# Design review: a minibinder against a bacterial HIT family protein

The target was a bacterial protein of the histidine triad (HIT) family, possibly one domain of it.

Target sequence: MVSDETGNRACGICSIIERIRGGTFLDCVAELPRSWLTLGDAQFYRGYCVLLAKRHVTELHAMPRGEAHELLDEILAVGRTLAEVLKPLKLNYECLGNQEPHVHWHIFPRYLDDPMRFVPVWQRPEAERKVPLEYSVRAGLIAAIRSGLIRRIPTTRIG

Starting binder, 89 residues: GVELTKENAFPVLYYDKYIDEKTGKIKKALKFNIIYKEDGKIKFLTIQFNLGEKEKTIKAIEDLIKKYGDIFPDVKKELEKILEKLKNE

Predicted structure:
């Protein structure tokens, strides 16, 4: 469903951004100049992040060109950080938006020990994907990602 | 277990909060976390330092520097700064 007047109220990503700004969204990792980085809920893929564009646009190609380049730089910085911290076999970068059109990126680490590593993430049943992280593991992972982002984007803000 | 190296591990040093059950107050702990790979799996090692127990914390940090400092020189530098501050308090 697309709203043409008050799209922010119909947009789940804008709602998440408002919750982050209000301090009620606990999965926020960091604020970058053009995006918010969050932990995704599918932590079977350990280190799975969701990067939310700050601008409400519903197609990647509709972003102003300079802003799109800056967003890509941030995606690359996140990717380098995850590669350094988690040393995955591969990262999958997915900008789909069929259910929530506001531009956002799923970044899934893929690991050698997963026999399903050659197929898209969504072929794994949702109940198998949505695995919570133990508190200490989650806290350490967030801290590690923050450390790598601050080194690469010094204007990174942490809660 | 696996021998930790720069190639299979990533260290992070950070402050975290906990509620002291005795006093009900929010306190800070220093945590050292190593994220490492073993048999293709990501594993976590966490060591916590309760900053209110000064002499125990100093000893634990010195042991950590001895065990991991050469593998992770940036963490060693950070731990040495913390150690100096603790010894001068």
């Amino acid at each position: 469903m697309v709203s043409d007047e008050t799209g922010n109220r119909a947009c789940g990503i804008c709602s998440i951004i408002e919750r982050i700004r209000g301090g009620t969204f606990l999965d926020c990792v960091a604020e970058l100049p053009r995006s918010w980085l969050t932990l995704g809920d599918a932590q079977f893929y350990r280190g799975y992040c969701v990067l939310l564009a700050k601008r409400h646009v519903t197609e990647l190609h509709a972003m102003p060109r300079g802003e799109a380049h800056e967003l890509l730089d941030e995606i690359l910085a996140v990717g380098r950080t995850l590669a350094e911290v988690l040393k995955p076999l591969k990262l999958n970068y997915e900008c789909l938006g069929n259910q929530e059109p506001h531009v956002h990126w799923h970044i899934f680490p893929r690991y050698l020990d997963d026999p399903m590593r050659f197929v898209p993430v969504w072929q794994r049943p949702e109940a198998e994907r949505k695995v919570p992280l133990e508190y200490s593991v989650r806290a350490g992972l967030i801290a590690a990602i923050r450390s790598g982002l601050i080194r690469r984007i010094p204007t990174t803000r942490i809660g | 277990g696996v021998e930790l190296t720069k190639e299979n591990a990533f260290p992070v040093l950070y402050y975290d909060k906990y509620i002291d059950e005795k006093t009900g107050k929010i306190k800070k702990a220093l945590k050292f976390n190593i994220i490492y790979k073993e048999d293709g799996k990501i594993k976590f090692l966490t060591i916590q330092f309760n900053l209110g127990e000064k002499e125990k914390t100093i000893k634990a940090i010195e042991d950590l520097i001895k065990k991991y400092g050469d593998i992770f020189p940036d963490v060693k530098k950070e731990l040495e700064k913390i150690l100096e501050k603790l010894k001068n308090e």

The target's site combined a largely nonpolar helical surface (E84–L86, V137–A144) with loops bearing R46, K87 and Y111–D113. Binder F10, V12 and Y14, on strand 1, lay across the helices. Binder K37, on strand 2, and I42 and F44, on strand 3, reached the loops.

All structures and outcomes here were computed rather than measured, with each replacement judged by its modelled interface.

## 1. K31→F and N33→L

The K31→F, N33→L mutant was predicted to bind far better and became the running best. On strand 2, L33 rested against target G140, which asparagine had only grazed, while F31 lost lysine's faint contact with target Y135. Binder Y14 gained a hydrogen bond to the target's S136 backbone, and binder D16 lost one to Y135. Leucine plausibly suited the flat glycine surface, although neither replacement was isolated.

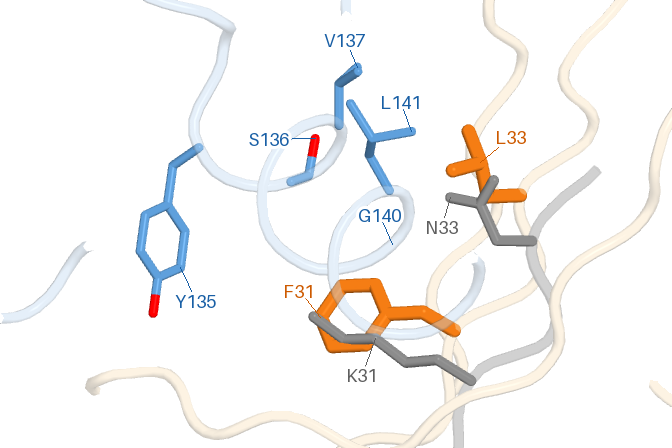
N33→L and K31→F, with old side chains gray, new ones orange, and target residues including Y135, G140 and L141 blue. Each close-up shows one of several predicted models, with close polar atoms joined by dashes; the text goes by what most predictions agree on, which may be fewer bonds.

## 2. G40→D and F44→L

G40→D with F44→L greatly reduced predicted binding, leaving no reliable placement. Binder F44 had leaned on target R46 and V137, and loop residue G40 had skirted target D113. Lost aromatic surface, a stiffer loop or repulsion from D113 could each have contributed.

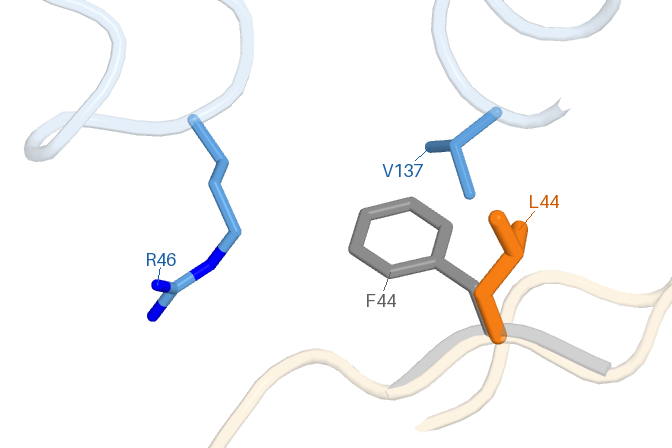
F44→L overlaid on the earlier pose, beside target R46 and V137.

## 3. E7→D

E7→D left predicted binding essentially unchanged and was not kept. Both acids only brushed target K87, suggesting that side-chain length mattered little at this loop position.

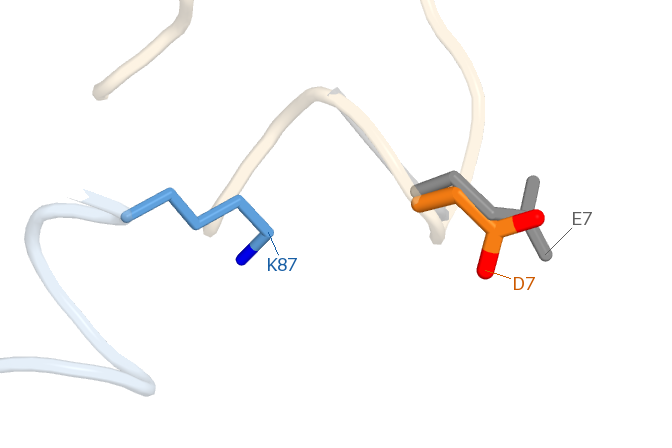
E7→D near target K87.

## 4. Y14→A and I42→Y

With Y14→A and I42→Y, the design was predicted to bind far worse, and its position became uncertain. Binder Y14 had covered target A139, G140 and A143, while I42 had nestled among target R46, L86 and Y111. Alanine may have uncovered the helix, or tyrosine fitted poorly in isoleucine's place.

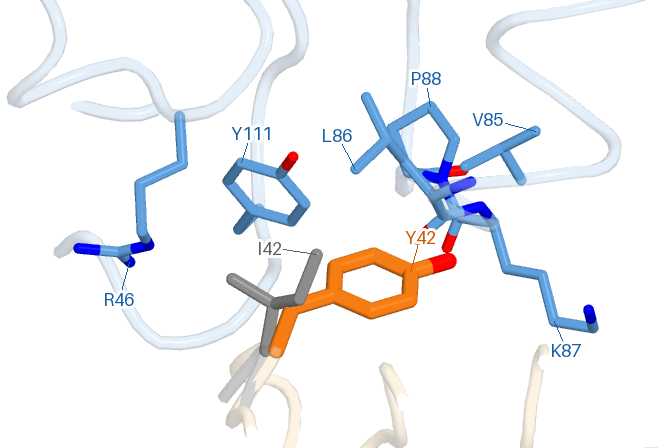
I42→Y overlaid on the earlier pose, among target R46, L86 and Y111.

## 5. V12→I and F44→W

Predicted binding fell sharply with V12→I and F44→W, and no dependable complex emerged. Binder V12 had sat against target G140 and A144, and F44 against target R46 and V137. Both replacements added bulk, perhaps more than these contacts could accommodate.

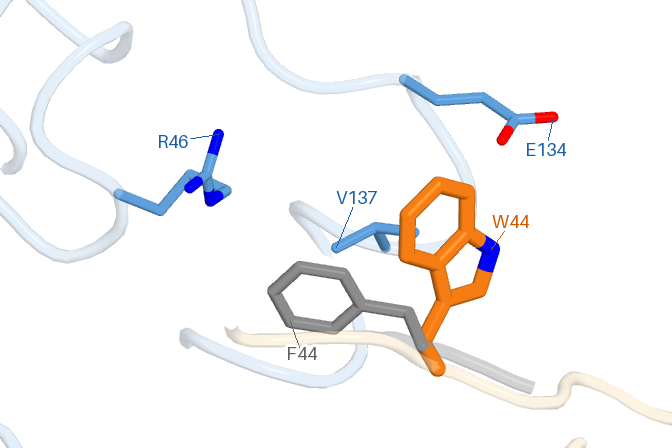
F44→W overlaid on the earlier pose, with target R46, E134 and V137.

## 6. I35→V, K37→V, K41→M and I42→W

The mutant combining I35→V, K37→V, K41→M and I42→W was predicted to bind much worse, without a settled pose. Valine could not reproduce binder K37's hydrogen bond to the target's K87 backbone, and M41 removed a positive charge beside target D113. Tryptophan may also have crowded target L86 and Y111, but the effects could not be separated.

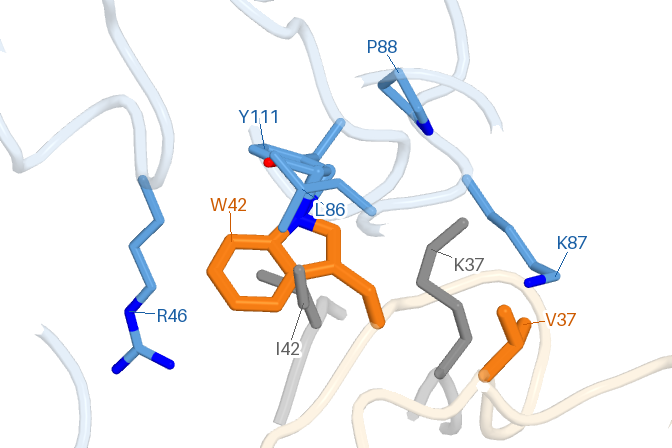
I42→W and K37→V beside target R46, L86, K87 and Y111.

## 7. F10→E

F10→E alone greatly reduced predicted binding, and the binder could no longer be placed reliably. The ring had lain against target E84, V85 and A144. Glutamate probably sacrificed that nonpolar cover while bringing a like charge toward E84.

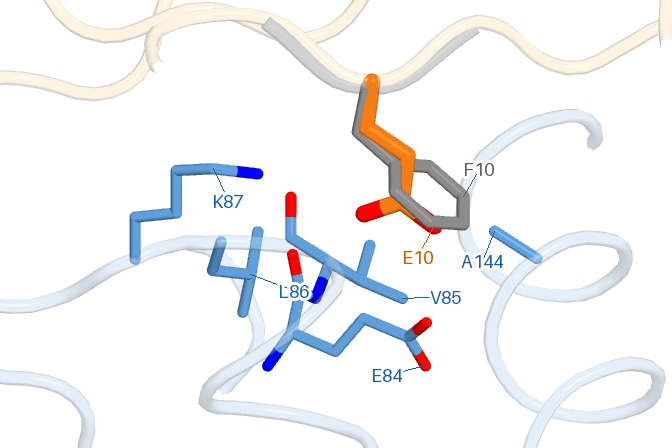
F10→E overlaid on the earlier pose, against target E84, V85 and A144.

## 8. A9→P and D16→W

Pairing A9→P with D16→W gave far weaker predicted binding and an unresolved interface. Both strand 1 positions had been peripheral, A9 near target K87 and D16 near target Y135 and A139. Those slight contacts did not explain the result, though proline may have distorted the strand.

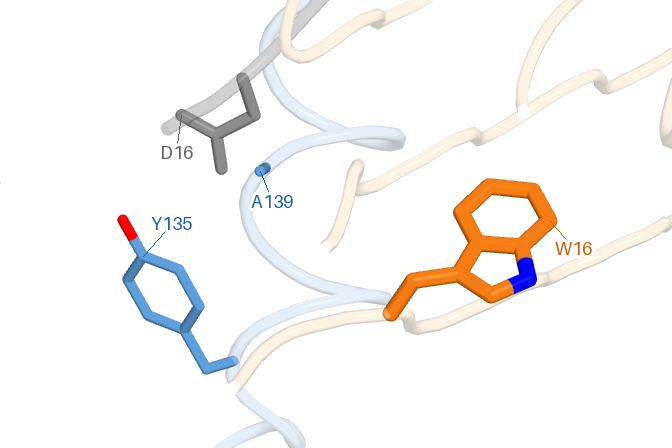
D16→W overlaid on the earlier pose, near target Y135 and A139.

## 9. I35→M

The I35→M mutant was predicted to bind far worse, with no trustworthy pose. Binder I35 had made only glancing contact with target V85, L86 and L141. Its branched shape may have supported strand 2, or fitted a space that the longer methionine could not.

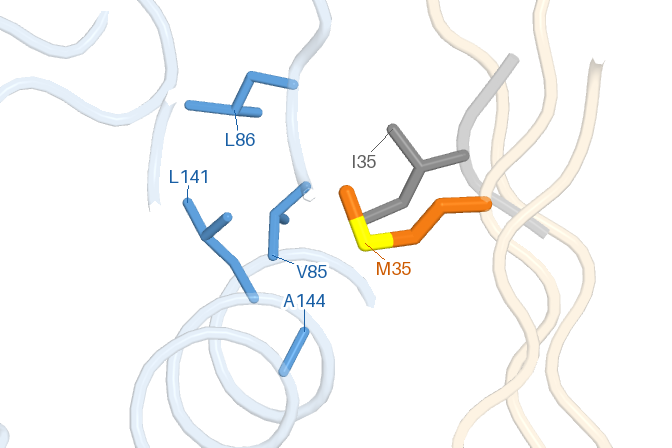
I35→M facing target V85, L86, L141 and A144.

## 10. N8→E, F10→T, K37→W and I42→H

Together, N8→E, F10→T, K37→W and I42→H reduced predicted binding, though a defined interface remained. Binder T10 hydrogen-bonded to target E84, V85 and K87 but lost contact with A144. Binder H42 hydrogen-bonded to target R46, L86 and D113, and W37 spread over target Y111–D113, while binder K41 lost its D113 contact. The new polar contacts apparently did not repay the lost nonpolar packing.

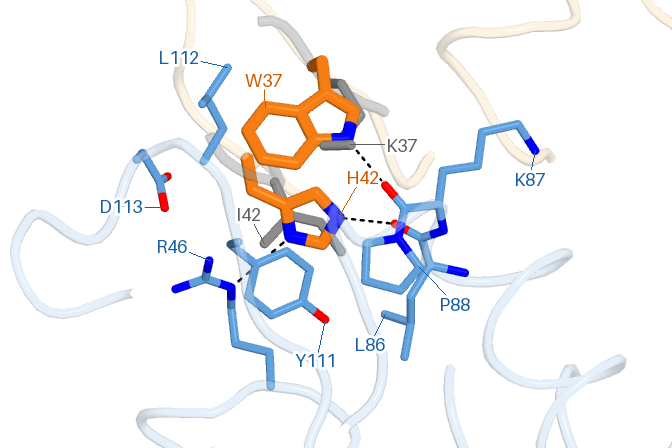
I42→H and K37→W with target R46, L86, K87 and Y111–D113.

## 11. L51→K

L51→K improved predicted binding and joined the running best. Neither side chain at this loop position contacted the target consistently. Elsewhere, binder G40 gained a backbone-to-backbone hydrogen bond with target D113, so the benefit was presumably indirect.

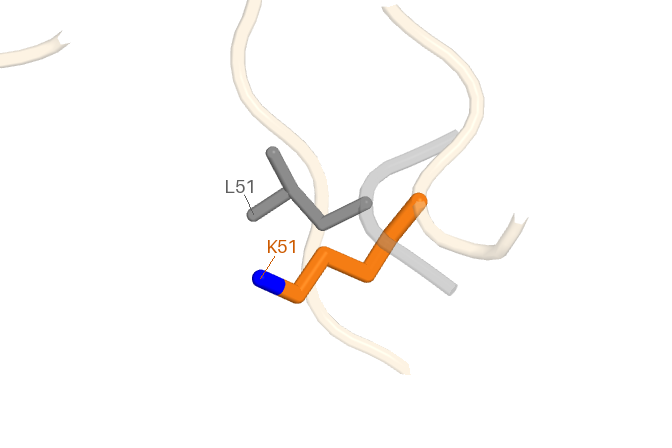
L51→K, with no target residue close enough to draw.

## 12. E7→W, Y14→M, L33→N and K37→V

Predicted binding dropped steeply with E7→W, Y14→M, L33→N and K37→V, leaving the binder's placement in doubt. The mutant removed the ring over target A139, G140 and A143, the leucine against target G140, and the lysine bonded to target K87. Any of these losses could have mattered.

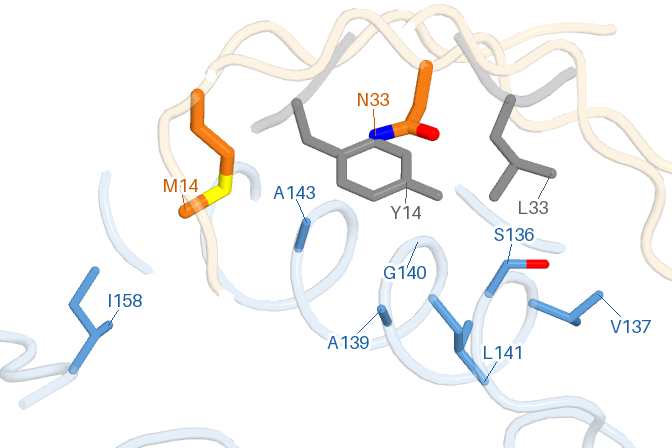
Y14→M and L33→N along target A139, G140, L141 and A143.

## 13. L4→I, L33→M, F49→L and K66→E

Carrying L4→I, L33→M, F49→L and K66→E, this mutant was predicted to bind better and became the running best. Binder M33 kept the contact with target G140 and extended to L141, while binder V12 regained a starting contact with target A143. Methionine's reach was a plausible cause, but the other replacements, which lacked persistent target contacts, may have helped indirectly.

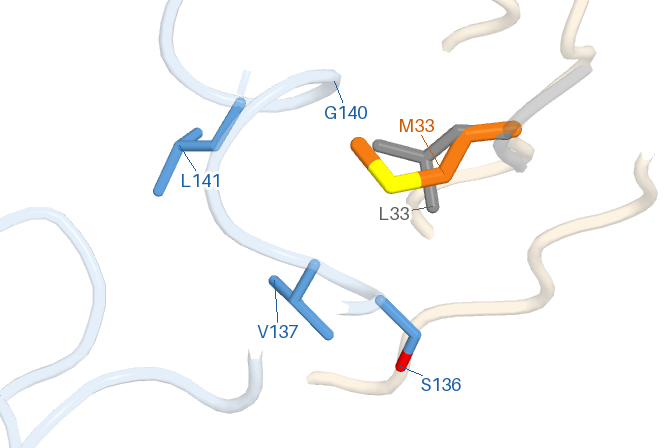
L33→M beside target S136, V137, G140 and L141.

## 14. N8→Q, D39→N, K41→R and I42→F

N8→Q, D39→N, K41→R and I42→F left predicted binding greatly reduced and the complex poorly defined. Binder N8 and D39 had been marginal, whereas K41 had rested on target D113. A rigid ring replacing I42 may have fitted badly among target R46, L86 and Y111, though it was not tested alone.

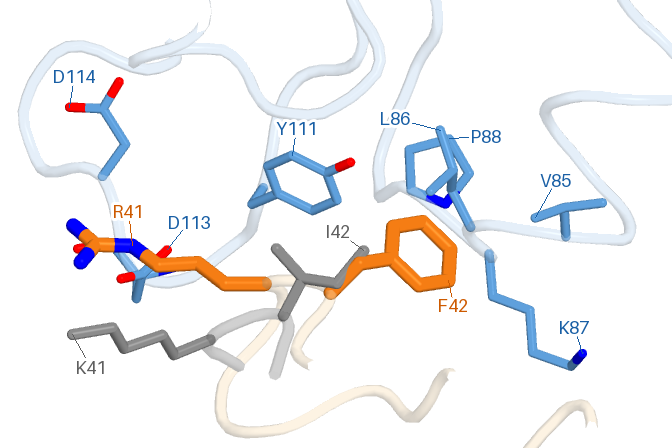
I42→F and K41→R overlaid on the earlier pose, near target L86, Y111 and D113.

## 15. V12→P and K37→R

The V12→P, K37→R mutant was predicted to bind much worse and had no credible placement. Binder V12 had covered target G140, A143 and A144, and proline, lacking a backbone NH, may have disrupted its strand. Arginine preserved binder K37's charge but perhaps not its hydrogen-bond geometry with target K87.

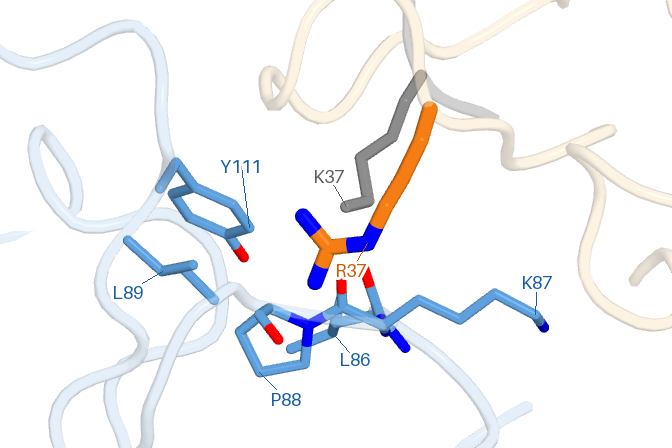
K37→R overlaid on the earlier pose, beside target K87, P88 and Y111.

## 16. Y14→E and I42→L

Y14→E with I42→L caused a large loss of predicted binding, and the pose became unreliable. Glutamate put a charge where tyrosine had covered target A139, G140 and A143, a likely mismatch. Leucine's different branching may also have spoiled the fit against target R46, L86 and Y111.

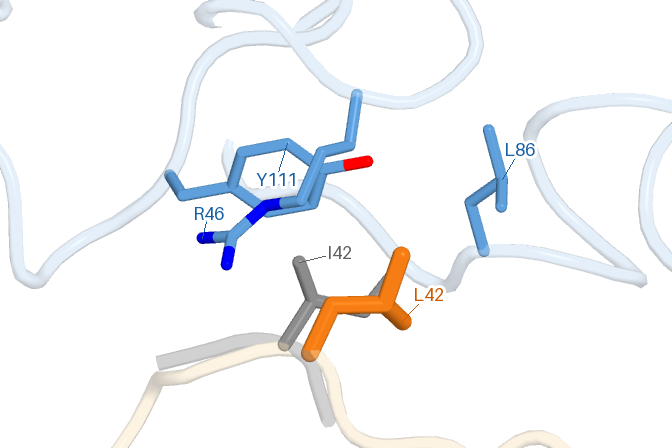
I42→L among target R46, L86 and Y111.

## The final design

Mutant 13 was the overall best, predicted to bind far better than the start through a confidently modelled interface. It carried L4→I, K31→F, N33→M (by way of leucine), F49→L, L51→K and K66→E.

Final sequence: GVEITKENAFPVLYYDKYIDEKTGKIKKALFFMIIYKEDGKIKFLTIQLNKGEKEKTIKAIEDLIEKYGDIFPDVKKELEKILEKLKNE

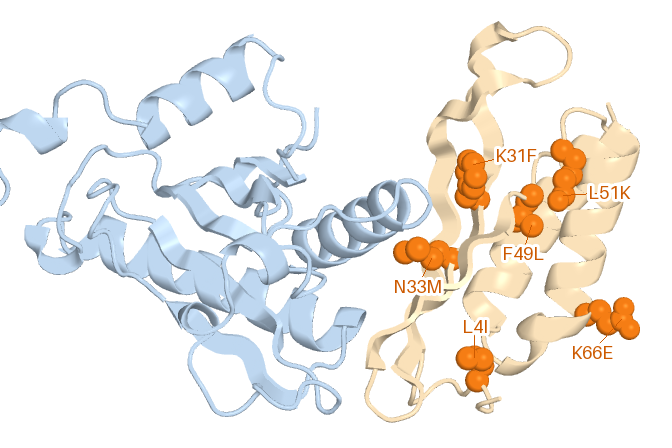
The final complex, with the target pale blue, the binder pale orange and side chains differing from the start as orange spheres.

## What this target wants

The predictions favored nonpolar cover for the target's helices: aromatic rings at binder positions 10 and 14, compact valine at 12, isoleucine at 35, and methionine or leucine at 33. Toward the target's loops, the best designs retained binder K37 for its hydrogen bond, G40 and K41 beside target D113, and I42 and F44 against target R46.

The evidence was cleanest for binder F10 and I35, where single replacements sharply reduced predicted binding. The other interface preferences came from combined replacements, although every mutant altering I42 fared worse.

The predictions argued against acids over the nonpolar helices, proline in strand 1, larger rings at binder positions 42 and 44, and trading nonpolar packing for hydrogen bonds.